Biochemist: The target is a Fido domain-containing protein from Hypocreales: MSASVFRFLTTKQVKRLYDAHIARVQPTQPTYLESATYSPQQHKRYGEQDLFRLAGVLAQKIILNHAYQDGNKRISLLAADIFLKINGYQLQSELFYSRRPRPAATERPRRCCNDPVGR

The starting binder is a nanobody, numbered sequentially along its chain: QVQLVESGGGSAQPGGSLRLSCAVSGSLSNVISVGWFRQAPGKQRELVARIYVNLDIENYADSVKGRFTISRDNGWNTVYLQSNSLKPEDSAVYYCNVNKYLPPTLGFENYWGQGTQVTVSS

Where do they meet?

Structural biologist: On a mostly helical surface, where the target's nonpolar L17, L78, I82 and I86 lie among H21, R16 and K85. The nanobody reaches it with all three CDR loops. Every structure and outcome here is computed from a model of the interface, not measured.

Biochemist: What do R50T and Y52R do in CDR2?

Structural biologist: They are predicted to destabilize the complex greatly. Binder R50 forms a salt bridge with target E94, and binder Y52 covers target I82 and I86. The variant cannot be placed reliably. Arginine plausibly suits that greasy patch poorly, but either swap could be responsible.

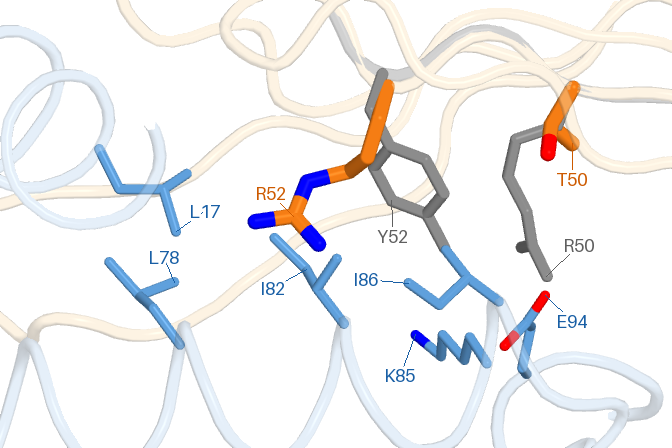
Y52R and R50T are laid onto the earlier pose near target I82, K85, I86 and E94, with old side chains gray, new ones orange and target residues blue. Dashes in these pictures mark polar contacts in a single prediction; only those that persist from model to model count as bonds in the text.

Biochemist: And L102Q with L106F, in CDR3?

Structural biologist: Predicted binding is essentially unchanged. Binder position 102 has no lasting partner either way, and phenylalanine at 106 rests against target K73, R74 and L77 just as leucine does. The starting sequence remains the working design.

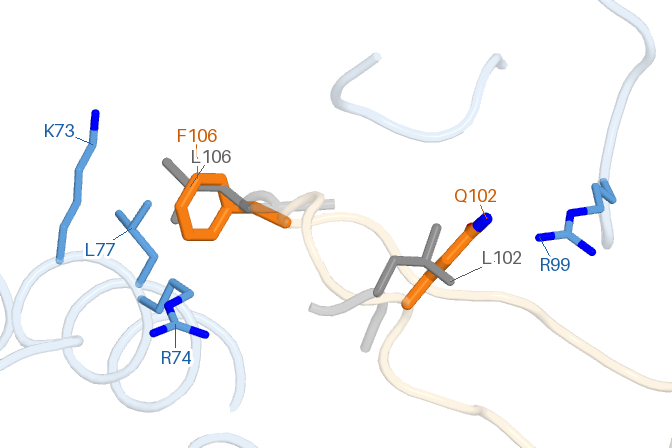
L106F and L102Q are shown with target K73, R74, L77 and R99.

Biochemist: What about D56I and I57N?

Structural biologist: They are expected to reduce affinity sharply. In CDR2, D56 pairs with target R16, while I57 lies against target Q13 and I86. The swaps remove a complementary charge and a nonpolar contact surface, which may be why no dependable pose emerges.

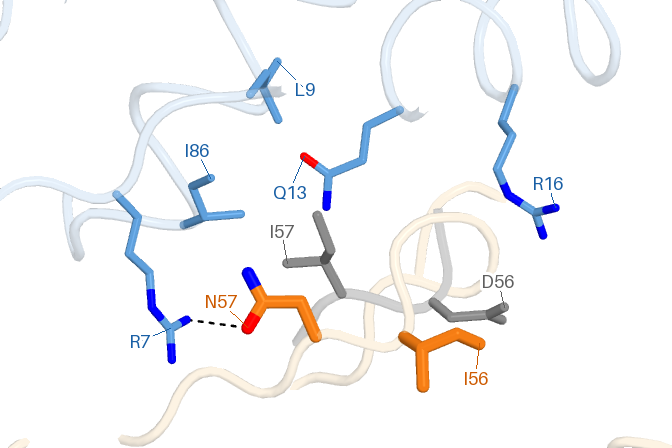
I57N and D56I appear with target Q13, R16 and I86.

Biochemist: Suppose R50G, L55F, D56N and P104I come together.

Structural biologist: That variant is far inferior by the score. The pose moves, and the CDR2 salt bridges to target E94 and R16 both vanish. Binder F55 reaches target L9 but loses the backbone hydrogen bond to target Q13, and I104 in CDR3 finds no partner. The lost polar contacts probably outweigh the added packing.

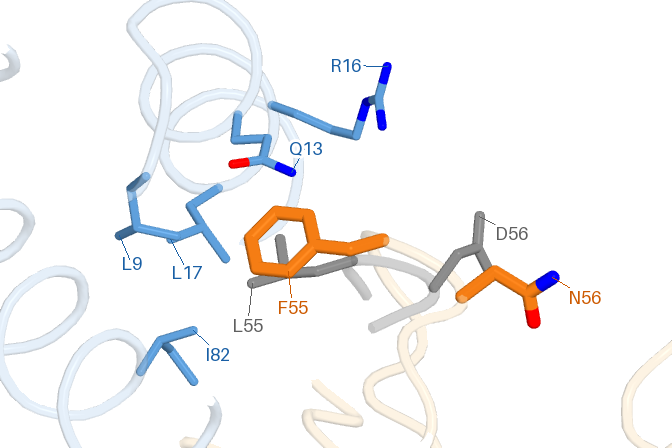
L55F and D56N are shown with target L9, Q13, R16, L17 and I82.

Biochemist: How do I32L, Y52H, I57P and Y101M fare?

Structural biologist: Predicted binding is much weaker, with no trustworthy pose. I32 in CDR1 and Y101 in CDR3 both lean on target H21, while binder Y52 and I57 share target I86. Both patches are disturbed at once, so no single swap can be blamed.

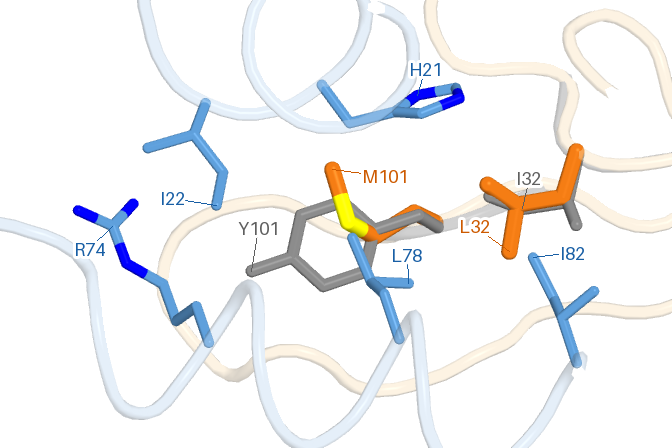
Y101M and I32L are laid onto the earlier pose beside target H21, L78 and I82.

Biochemist: What happens with P104R and L106G?

Structural biologist: This CDR3 pair is predicted to stabilize the complex, and it enters the working design. Neither new residue holds a steady contact, and binder L106's packing against target K73, R74 and L77 is gone. As the pose adjusts, binder I32 gains target L78, and binder N30 loses its hydrogen bond to target H21. The contacts don't explain the gain, though a more flexible loop might.

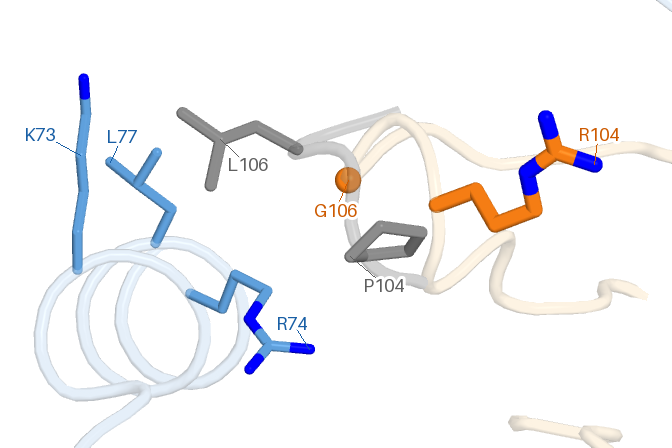
L106G and P104R appear with target K73, R74 and L77.

Biochemist: On that background, what of I32V, N54S, E58D and N110W?

Structural biologist: They come out level by the score and are not kept. The smaller binder V32 and S54 only graze the area around target H21, while binder D58 retains the backbone hydrogen bond to target R7. With the pose altered, CDR3 position 110 trades target S98 for E94, perhaps offsetting the losses.

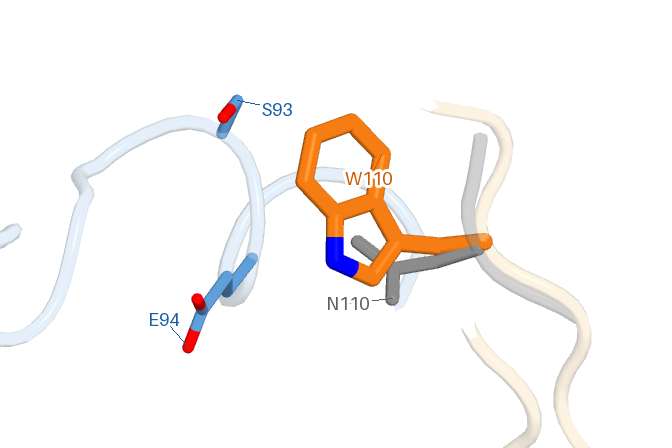
N110W is shown near target S93 and E94, with the old binder laid onto the new pose.

Biochemist: And N30Y, R50N, L55Y and E109W?

Structural biologist: Together they are expected to reduce affinity severely. Binder R50's charge pairing with target E94 is removed, and tyrosine may be too bulky where binder L55 fits against target Q13, L17 and I82. Without a credible pose, that remains conjecture.

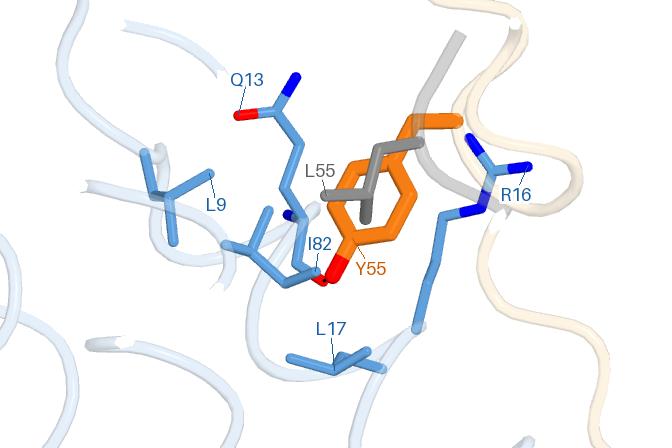
L55Y appears with target Q13, L17 and I82.

Biochemist: What about I32K, L55P, I57P and Y101V?

Structural biologist: Predicted binding is far weaker, and the placement is uncertain. Binder I32 and Y101 both cover target H21 and L78, a job for which charged lysine and short valine seem ill suited. Two prolines could also distort the CDR2 backbone where it bonds to target Q13.

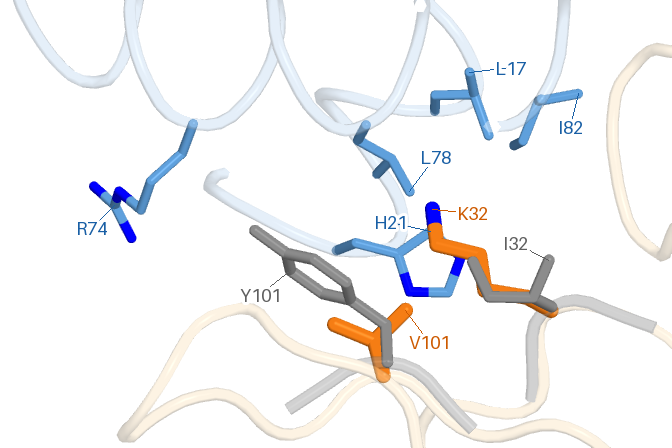
I32K and Y101V are laid onto the earlier pose near target H21, L78 and I82.

Biochemist: How about V31Q in CDR1 and P103W in CDR3?

Structural biologist: The variant is inferior by the score. Both positions merely brush target H21, before and after. The binder resettles, its I32 gaining target I82 and its W112 losing target S98, but these exchanges offer no clear explanation.

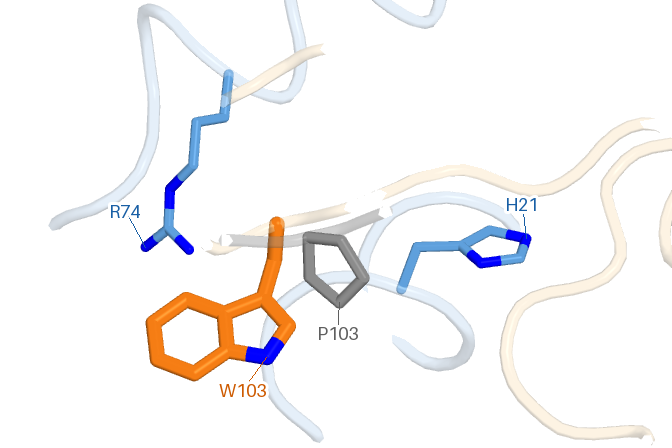
P103W is shown with target H21 and R74.

Biochemist: What do Y52F and N99D do?

Structural biologist: They are expected to enhance affinity, and both join the working design. In CDR3, N99 hardly reaches target K85, whereas D99 forms a salt bridge with it, despite the nearby negative charge of target E94. Binder F52 keeps target I86 and exchanges I82 for K85. In the shifted pose, binder N30 regains target H21, while binder R50 loses target E94. Giving the lysine both a countercharge and a ring to lie against plausibly helps, though neither swap is seen alone.

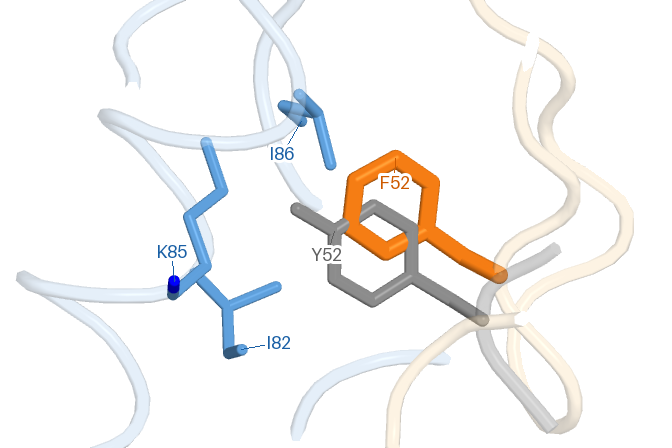
Y52F appears with target I82, K85 and I86.

Biochemist: And V31I, L102F, F108L and N110D?

Structural biologist: They are predicted to destabilize the complex. In CDR3, F108 spans target L78, D81, I82 and K85, but leucine reaches only D81. Binder N110's backbone hydrogen bonds with target S98 and R99 also disappear as the pose changes. Those losses look likelier causes than binder positions 31 and 102, which scarcely engage the target.

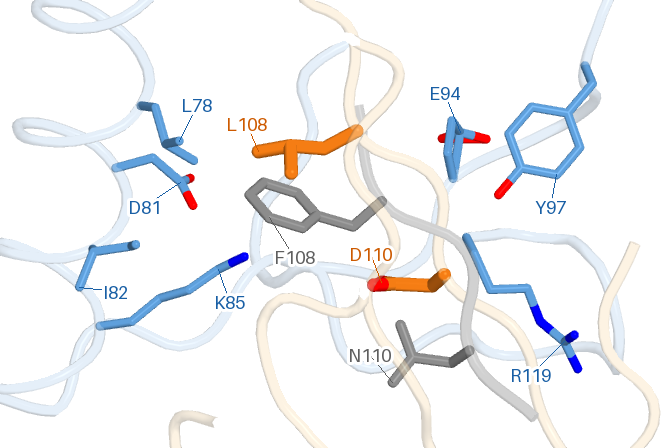
F108L and N110D are shown with target L78, D81, I82, K85 and E94.

Biochemist: What about E58D with Y111L?

Structural biologist: Expected affinity holds steady, and the working design stays. Binder position 58 holds target R7 through a backbone hydrogen bond, which survives the shorter side chain. Y111 in CDR3 only skims target S98, so leucine has little to lose.

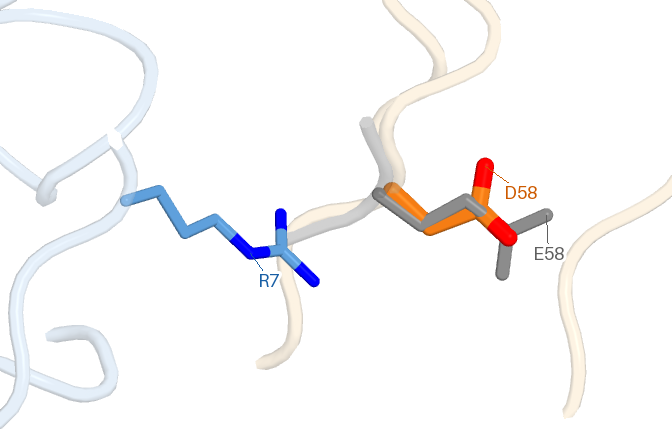
E58D appears beside target R7, with the old binder laid onto the new pose.

Biochemist: And T105M with N110D?

Structural biologist: Predicted binding is weaker. The pose drifts, and these CDR3 positions give up backbone hydrogen bonds, 105 with target R119 and 110 with target S98 and R99. An aspartate here might be repelled by target E94, but that is an inference.

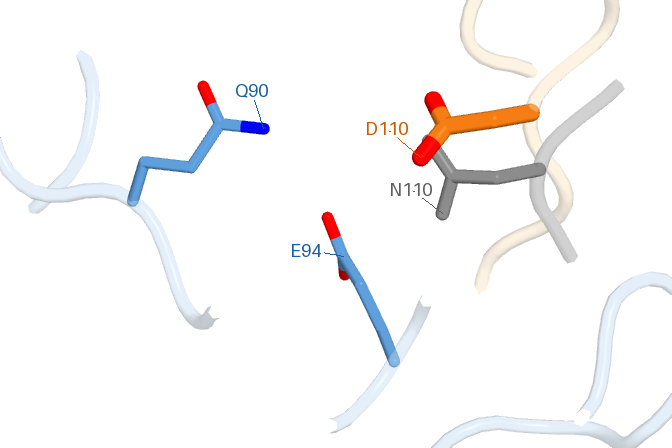
N110D is shown with target Q90 and E94.

Biochemist: What comes of N30H, V53P, N54L and E58T?

Structural biologist: This variant is superior by the score and becomes the working design. Where binder N54 made only glancing contact, L54 settles against target A20 and H21 and forms a backbone hydrogen bond with target R16. Binder H30 preserves the packing and hydrogen bond with target H21. Binder P53 has no steady partner, and T58 loses the bond to target R7. Leucine's added nonpolar contact is a plausible source of the gain, but it is not isolated.

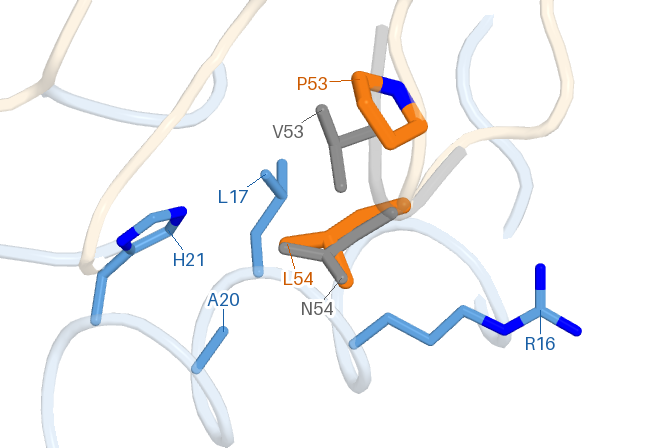
N54L and V53P appear with target R16, L17, A20 and H21.

Biochemist: Which design is best overall?

Structural biologist: The one carrying N30H, Y52F, V53P, N54L, E58T, N99D, P104R and L106G: QVQLVESGGGSAQPGGSLRLSCAVSGSLSHVISVGWFRQAPGKQRELVARIFPLLDITNYADSVKGRFTISRDNGWNTVYLQSNSLKPEDSAVYYCNVDKYLPRTGGFENYWGQGTQVTVSS

Its predicted binding is far stronger than the starting nanobody's, and its interface is modelled with confidence.

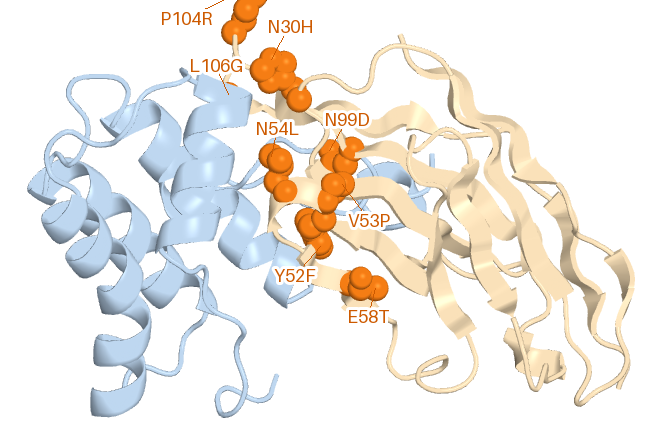
The final complex shows the target in pale blue and the binder in pale orange, with side chains that differ from the start as orange spheres.

Biochemist: So what does this target want from a binder?

Structural biologist: The predictions favor nonpolar coverage of its helices, supported by well-placed polar partners. On the binder, that means aliphatic I32, L54, L55 and I57 and aromatic F52, Y101 and F108, spread over target L17, A20, H21, L78, I82 and I86. They also favor an acid at binder position 99 facing target K85, and a hydrogen-bonding side chain at 30 facing target H21. Binder R50 and N59 bond to the target backbone at K85 and I86, while binder position 106 needs no large side chain.

Variants that replace binder R50, L55 or I57, shrink F108 or put aspartate at 110 are all predicted to bind more weakly. Those swaps always come with others, so they are best treated as risks to avoid, with their individual costs unknown.